The target is a bacterial DSBA-like thioredoxin domain-containing protein: MTTEGKTSKVKPQLRLTLFTDYICPFCYIGDLRLQQLRQEYDVLVNFRFIEIHPETPVQGTTVDTLNYSDEKWQDMMDGLMEKAEEEGVELAPVHQLANSHQALLLAEAVKKEGREIFYRLNQTLYEEYFVAGRNIGDVEVLKNIAEASGASDEVVNRAWTDPEVEYTLKMNMQMAVKAGVTGTPTFFIGQQHLTGAVSLTSLQQAAEITVS

The starting binder is a nanobody: QVQLQESGGGLVQAGGSLRLSCTTSGFTFNVLYESWFRQAPGEEREFVGEILAGTDITRYADSVKGRFTISRDNAKNTFYLQMNSLKTEDTAVYYCARLVVDVSGWLLKYEYDPWGQGTQVTVSS

Backbone model:
Amino acid sequence: MTTEGKTSKVKPQLRLTLFTDYICPFCYIGDLRLQQLRQEYDVLVNFRFIEIHPETPVQGTTVDTLNYSDEKWQDMMDGLMEKAEEEGVELAPVHQLANSHQALLLAEAVKKEGREIFYRLNQTLYEEYFVAGRNIGDVEVLKNIAEASGASDEVVNRAWTDPEVEYTLKMNMQMAVKAGVTGTPTFFIGQQHLTGAVSLTSLQQAAEITVS
Amino acid sequence: QVQLQESGGGLVQAGGSLRLSCTTSGFTFNVLYESWFRQAPGEEREFVGEILAGTDITRYADSVKGRFTISRDNAKNTFYLQMNSLKTEDTAVYYCARLVVDVSGWLLKYEYDPWGQGTQVTVSS
């Protein structure tokens, strides 16, 4: 149900900072909840991409390398699937861990294409990885995602050749350390920082405090 | 497994210069900073300066800014602390360390690890 057709209502602007990595399934849940928050607010997200598993080979690896016990892993996956169901998404089984480096560089560079193209890219990256099970560490997969999202060839090439894009990822990690970020995703909304795939209600409460 | 070794300490008169070296062995992902600390007798270890790994970006404690410079030689896996215009209050054991971002699943932990064993710098009047 929408109310947009009944009134011409300007949504309050909400600025937030998000520390995130595409290989984190809880970051995907957080992104889905931000999409719902946009029904109430004009949300401007400062995406601070951080590469949390740079040790992952280019072809990817299995989640066994995360060193959880089978029991702890299953508990985590049960919670994840419950959260995904709440958001109306059916995730592929989480057995693989991609190298996110090239995907993060691509997303950082595509910000210059404006919000519409960037949000399409951002959503497509998560969907191709967590729903379709594609390897977002594969440059050919990433080129297809960028093309489908409407990103220009110039910007896509810049993502992987311009050292300023690489430098931005390093600066994002520095900022994460300074801000006391202890995991992904982490939201900074006003003076609140929220760690993990927090509920939509938690995001709404932080937004209400910040805009009031 | 990864080891840091300081060298270059010694006795120097005030106004003089020394260059400390920190040589790293072994490979580690997720190094954010390569850093220098110092500890005078009876005092807590204090930050001196650091370089953001993979860049030429440095920062320094106010007490040494303008006098101390950090640099890196990637071919030798060595980073340096050039200390100029030394003062008697610079007397301390100097340690190099690396800030590592350790990730467990989706959780991040930051720690200086490893530390070197330290090298003595003594500045006489």
């Amino acid at each position: 149900m929408t109310t947009e057709g009944k009134t011409s209502k300007v949504k309050p602007q909400l600025r937030l900072t998000l520390f995130t990595d595409y290989i984190c399934p809880f970051c995907y849940i957080g992104d889905l909840r931000l999409q719902q928050l946009r029904q109430e607010y004009d949300v401007l997200v400062n995406f601070r991409f951080i590469e949390i598993h740079p040790e992952t080979p280019v072809q990817g690896t299995t989640v066994d390398t995360l060193n959880y016990s089978d029991e702890k892993w299953q508990d985590m996956m049960d919670g994840l699937m419950e959260k995904a169901e709440e958001e109306g998404v059916e995730l592929a089984p989480v057995h693989q861990l991609a190298n996110s480096h090239q995907a993060l560089l691509l997303a950082e560079a595509v910000k210059k294409e404006g919000r519409e193209i960037f949000y399409r890219l951002n959503q497509t990256l998560y969907e191709e990885y967590f729903v379709a099970g594609r390897n977002i560490g594969d440059v050919e997969v990433l080129k297809n995602i960028a093309e489908a999202s409407g990103a220009s060839d110039e910007v896509v090439n810049r993502a992987w050749t311009d050292p300023e894009v690489e430098y931005t990822l390093k600066m994002n990690m520095q900022m994460a350390v300074k801000a006391g970020v202890t995991g992904t995703p982490t939201f900074f909304i006003g003076q609140q920082h929220l760690t993990g795939a927090v509920s939509l209600t938690s995001l709404q409460q932080a937004a209400e405090i910040t805009v009031s | 497994q990864v080891q840091l070794q300081e060298s270059g300490g010694g006795l120097v008169q005030a106004g003089g210069s020394l260059r400390l070296s920190c040589t790293t062995s072994g490979f580690t992902f997720n190094v954010l900073y390569e850093s220098w600390f110092r500890q005078a007798p009876g005092e807590e270890r204090e930050f001196v300066g650091e370089i953001l790994a993979g860049t030429d970006i440095t920062r320094y404690a106010d007490s040494v800014k303008g006098r101390f410079t950090i640099s890196r030689d990637n071919a030798k896996n060595t980073f340096y602390l050039q200390m100029n215009s030394l003062k008697t209050e610079d007397t301390a054991v100097y340690y190099c360390a690396r800030l590592v971002v350790d990730v467990s699943g989706w959780l991040l932990k930051y720690e200086y690890d490893p530390w070197g064993q330290g090298t003595q710098v003594t500045v006489s009047s």

The site on the target includes a largely hydrophobic patch around Cys24, Pro25, Phe26 and Ile52, a helix bearing Tyr167, Met173, Gln174 and Val177, and a loop from Val181 to Thr184. The nanobody reaches it with three loops, CDR1, CDR2 and CDR3. Residues are numbered sequentially along each chain, with no antibody scheme.

All structures and changes in binding here are computed, not measured. Each variant is built on, and compared with, the best design so far, called the incumbent.

## Across all three loops

What does L32V/T55D/I57Y/G105Y do? It comes out far behind in the prediction. Originally, binder Leu32 rests against target Met173 and Val177, binder Thr55 and Ile57 meet target Tyr167, and binder Gly105 hydrogen-bonds through its backbone to target His53. The variant cannot be placed reliably, so the responsible edit is unclear.

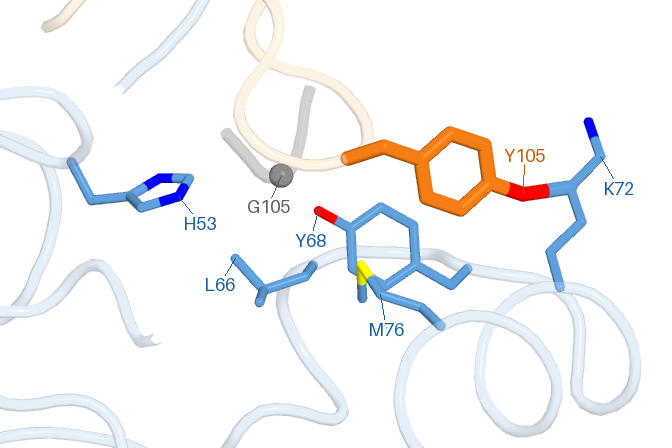
G105Y near target His53, Tyr68 and Met76, with the old side chain gray, the new one orange and target residues blue. These views use one predicted model apiece and draw its polar contacts as dashes; the description keeps to bonds found in a majority of the models.

## A ring at position 30

How does N30Y/L32I/I57V/S104Q fare? It brings a predicted gain and becomes the incumbent. Binder Asn30 touched only target Pro54, whereas tyrosine also reaches Ile52 and Met173 and bonds to the Glu51 backbone. Binder Gln104, longer than serine, meets target Tyr68 and bonds to the Leu66 backbone. The other two edits keep their partners, so the added reach at 30 and 104 plausibly helps.

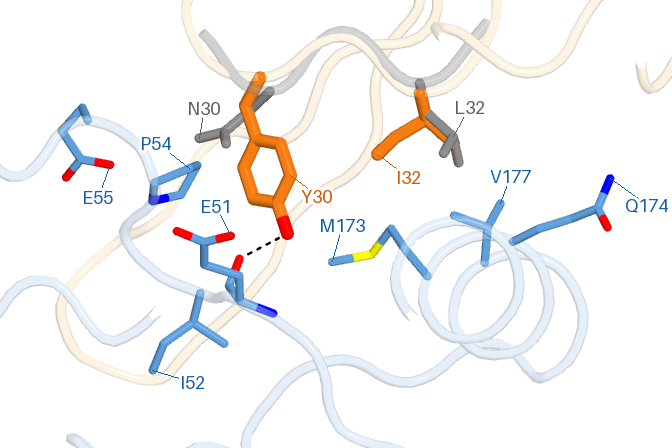
N30Y and L32I beside target Glu51, Pro54, Met173 and Val177.

## Serines and isoleucines

What about F29S/V57I/Q104S/L108I? The predicted effect is negative. Binder Ser29 loses phenylalanine's contact with target Glu55, and binder Ser104 no longer lies against target Tyr68, though its backbone bonds there. Binder Ile108 keeps leucine's partners, while Ile57 shifts from target Tyr167 to Met171. The shorter serines may account for the loss.

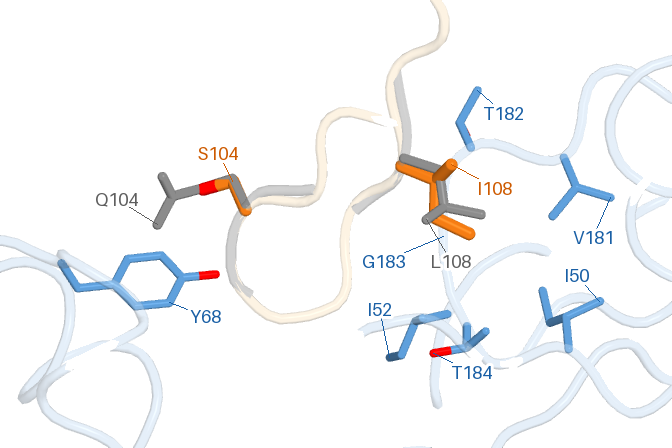
L108I and Q104S with target Ile52, Tyr68 and Thr182.

## Around target Gln174

Does F29M/Y33F/L52Q/L107V help? It comes out behind in the prediction. Without its hydroxyl, binder residue 33 loses its hydrogen bond to target Gln174. Binder Gln52 supplies another but gives up leucine's contact with target Lys170. CDR2 also lets go of target Tyr167, suggesting a looser fit along the helix.

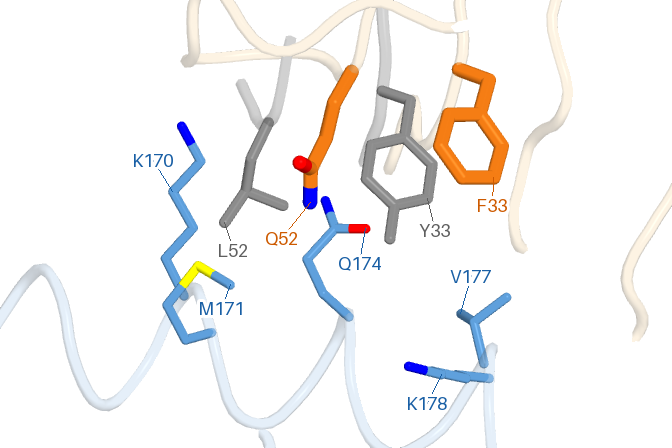
L52Q and Y33F facing target Lys170, Met171 and Gln174.

## Histidine at 108

What follows from F29K/V57Y/L108H? The result is a large predicted loss. Binder Leu108 had nestled against target Ile52 and paired backbones with target Thr182. Polar histidine may suit that spot poorly, but the variant has no dependable placement, and its other edits alter the residues facing target Glu55 and Tyr167.

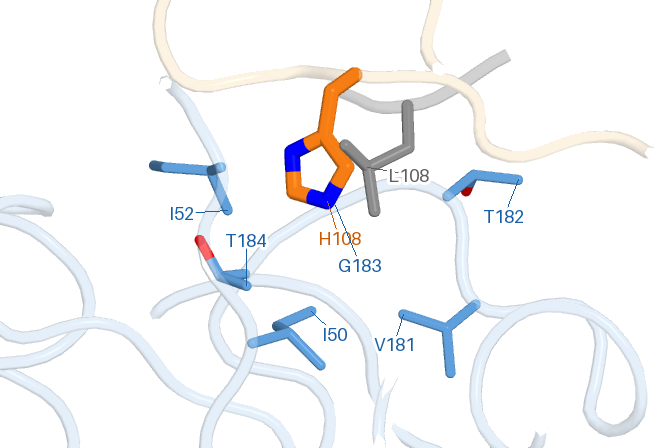
L108H among target Ile50, Ile52 and Thr182.

## Redistributing bulk

Where does F29P/Y30N/V101M/W106F land? It comes out ahead in the prediction, and all four edits carry forward. Binder Met101 reaches target Ile52, Pro54 and Met173, which valine did not, covering ground that binder Tyr30 vacates. Binder Phe106 keeps tryptophan's contacts with target Cys24, Pro25, Phe26 and Ile52 and its backbone bond to Thr184, while trading Ile23, Leu66 and Leu97 for Met76. Flexible, hydrophobic methionine may contribute, though no edit is tested alone.

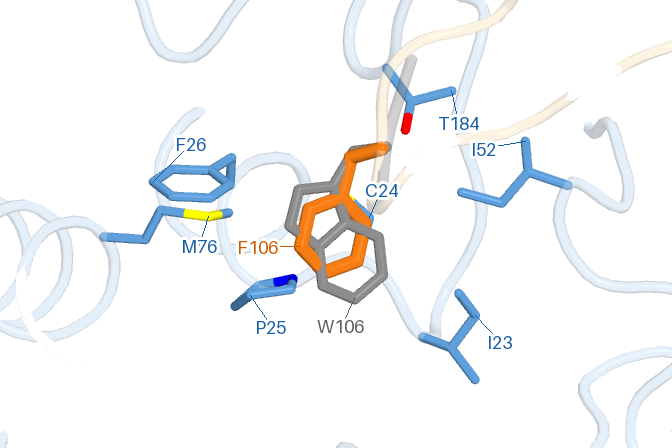
W106F against target Cys24, Pro25, Phe26 and Met76.

## Isoleucine at 110

How does G54W/V57N/L107Q/Y110I compare? The predicted effect is strongly negative. Binder Tyr110 lay against target Val177 and Val181 and bonded to the latter's backbone. Isoleucine, lacking both ring and hydroxyl, retains only Val177. Binder Trp54 adds contacts along the target helix, evidently without rescuing the combination.

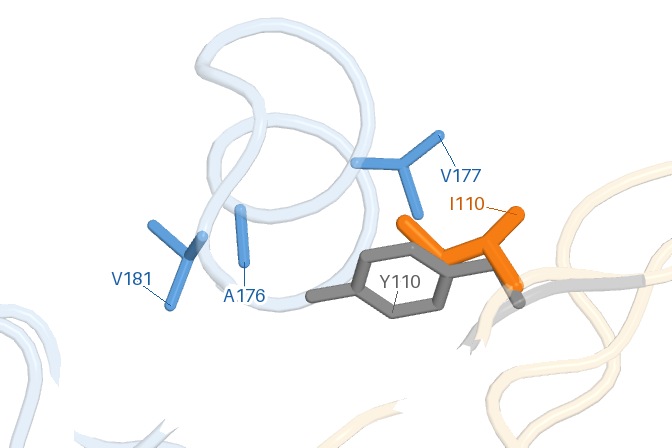
Y110I beside target Ala176, Val177 and Val181.

## Three aromatics and an amide

What happens with N30W/L52Q/A53Y/L107Y? It falls far behind in the prediction. Binder Trp30 gains a hydrogen bond to target Glu55, but both new tyrosines merely graze the surface. Binder Gln52 bonds to target Gln174 while shedding contacts with Lys170 and Met171, and binder Tyr33 loses its own bond to that glutamine. Disruption at the helix may outweigh the additions.

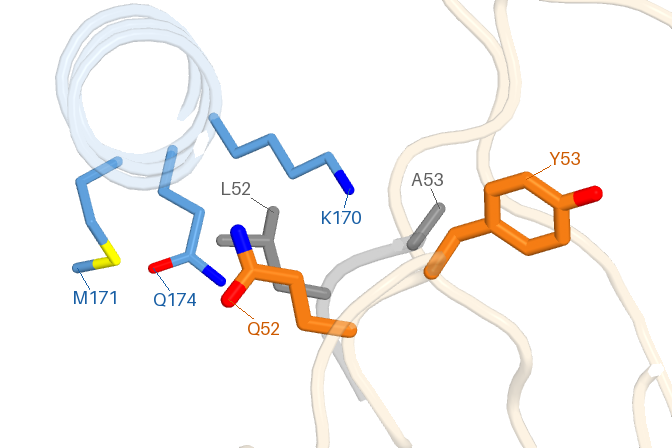
L52Q and A53Y near target Lys170, Met171 and Gln174.

## Threonine at 108

Is P29Y/A53S/Q104H/L108T an improvement? It gives a predicted loss. The first three positions keep their partners. Binder Thr108 adds hydrogen bonds to the target backbone at Val181 and Gly183 but leaves target Ile52. Polar groups must shed water to make such bonds, so hydrophobic contact may be worth more here.

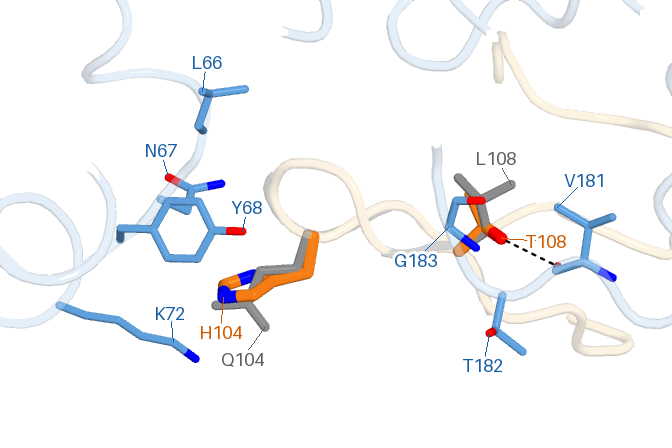
L108T and Q104H with target Tyr68, Val181 and Gly183.

## CDR2 and position 106

What does L52V/T55D/V57T/F106L yield? The predicted loss is large, and no reliable complex emerges. Leucine may cover the patch around target Pro25 and Phe26 less well than the binder's Phe106 ring. However, the CDR2 edits also change the surface facing the helix, and T55D appeared in an earlier variant that could not be placed.

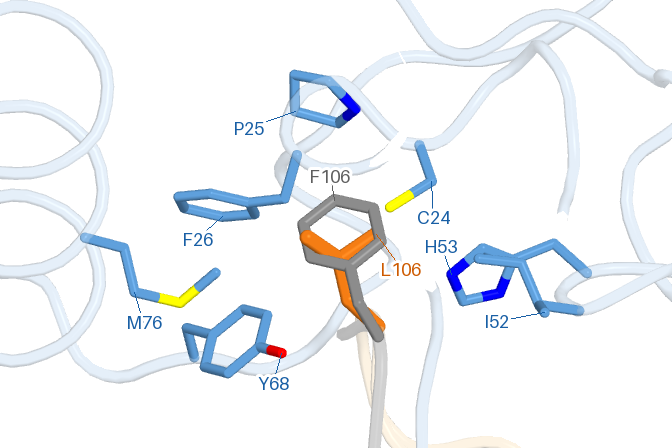
F106L near target Cys24, Pro25, Phe26 and Ile52.

## Rings at 101 and 105

How about D56I/M101F/G105Y? It draws about level in the prediction, so the incumbent stays. Binder Phe101 keeps methionine's partners, and residue 56 still makes no lasting contact. Binder Tyr105 reaches target Tyr68, Lys72 and Met76, but the backbone bonds from binder 105 to target His53 and from binder 104 to target Tyr68 disappear. These changes may cancel. G105Y, also in the first variant, is thus tolerable in this setting.

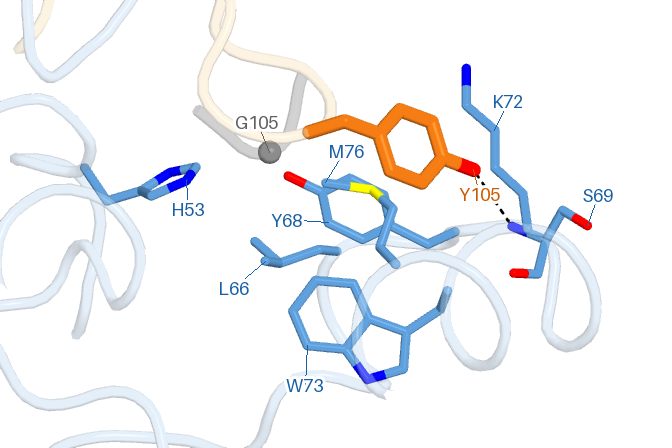
G105Y among target His53, Tyr68, Lys72 and Met76.

## Alanine at 106

What comes of D56V/V103Y/F106A/L108H? It ends far behind in the prediction, with no trustworthy arrangement on the target. Alanine removes the binder ring that covered target Pro25 and Phe26, while histidine again replaces a hydrophobic neighbor of target Ile52. Together they plausibly undermine the anchoring of CDR3.

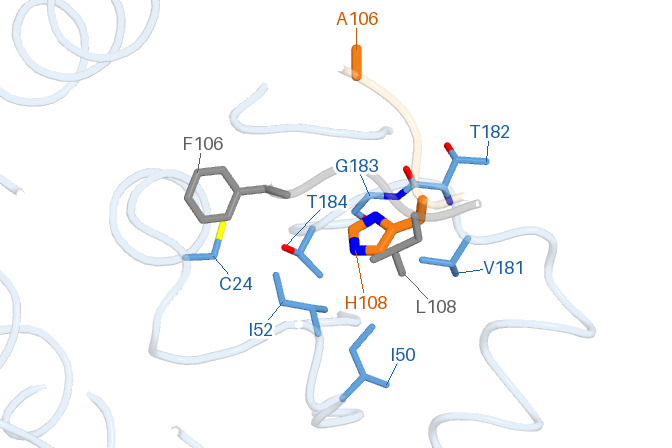
F106A and L108H, laid onto the incumbent's pose, near target Cys24, Ile52 and Thr182.

## Phenylalanine at 108

Does T28D/N30Y/L108F change things? The predicted effect is positive, making this the incumbent. Binder Phe108 keeps leucine's contacts and backbone pairing while extending to target Ile50, Val181 and Gly183, suggesting that the ring fills this space better. Binder Tyr30 now lies against target Pro54 and bonds to Glu55, so it may share the credit. Binder Asp28 makes no consistent contact.

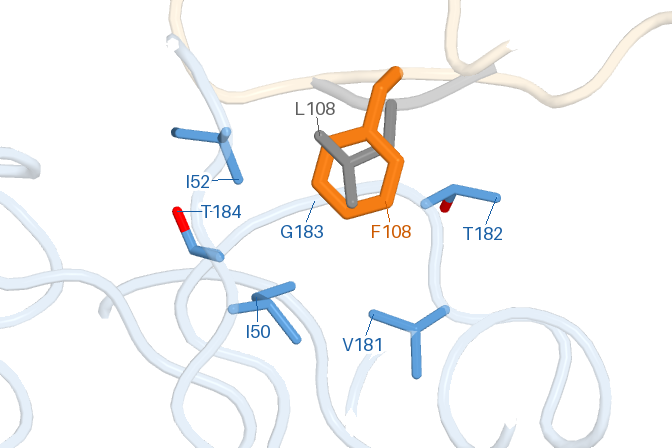
L108F among target Ile50, Ile52, Val181 and Gly183.

## Around target Tyr68

How does Y30T/Q104Y/G105S do? It comes out behind in the prediction. Binder Ser105 gains hydrogen bonds to target Tyr68, but binder Tyr104 only brushes that residue, which glutamine had held. The short binder Thr30 loses the bond to target Glu55 and most contact with Pro54, perhaps tipping the balance.

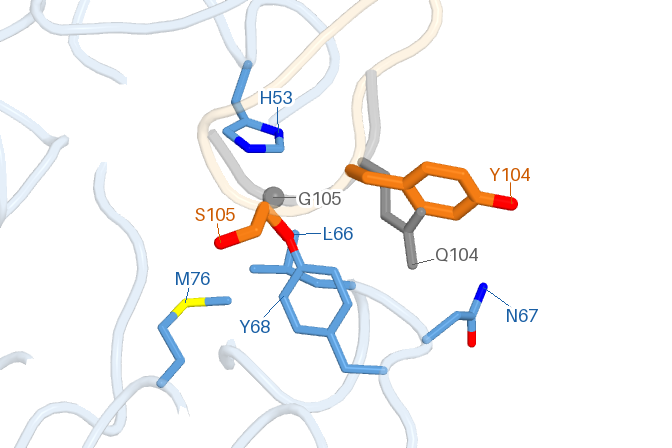
G105S and Q104Y beside target His53, Leu66 and Tyr68.

## Positions 101 and 110 revisited

What is the effect of P29L/M101V/L107V/Y110F? It produces a large predicted loss. Binder Phe110 still touches the helix but, with no hydroxyl, loses the bonds to the target backbone at Ala176 and Val181. Binder Val101 gives up methionine's contacts with target Ile52 and Met173. Either change could matter.

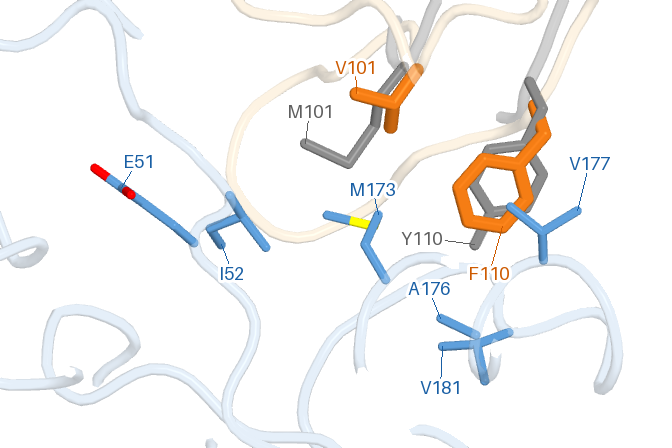
Y110F and M101V with target Ile52, Met173, Ala176 and Val181.

## What this target wants

The best design overall comes from the T28D/N30Y/L108F variant and is far ahead of the start in the prediction: QVQLQESGGGLVQAGGSLRLSCTTSGFDPYVIYESWFRQAPGEEREFVGEILAGTDVTRYADSVKGRFTISRDNAKNTFYLQMNSLKTEDTAVYYCARLVMDVQGFLFKYEYDPWGQGTQVTVSS

Its accumulated edits are T28D/F29P/N30Y/L32I/I57V/V101M/S104Q/W106F/L108F.

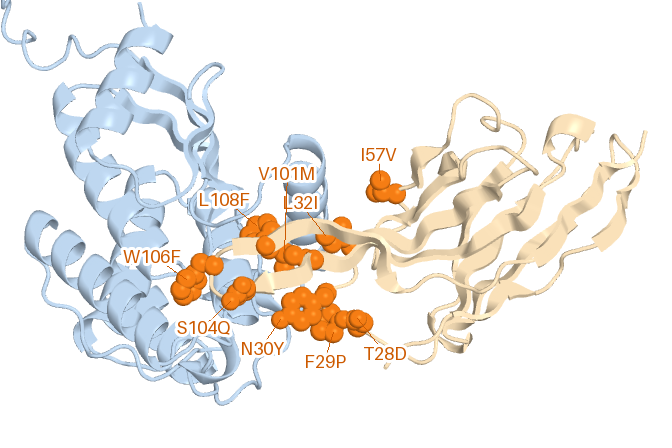
The final complex, with the target pale blue, the binder pale orange and side chains that differ from the start as orange spheres.

Because edits came in groups, individual preferences are inferences. The predictions favor an interface carried by CDR3, with an aromatic ring at binder 106 against target Pro25 and Phe26, and phenylalanine at binder 108 beside target Ile50 and Ile52. Both also pair backbones with the target loop. Around them, the favored binder has Tyr110 bonding to the target backbone, a large hydrophobic residue at 101, and Gln104 against target Tyr68.

In the other loops, the predictions favor binder Tyr30 near target Pro54, with binder Tyr33 and Leu52 meeting target Gln174. They lean against polar residues at binder 52 or 108, nonaromatic residues at 106, aspartate at 55, tyrosine at 57 and replacing Tyr110. A new hydrogen bond appears to be a poor trade when it costs established hydrophobic contact.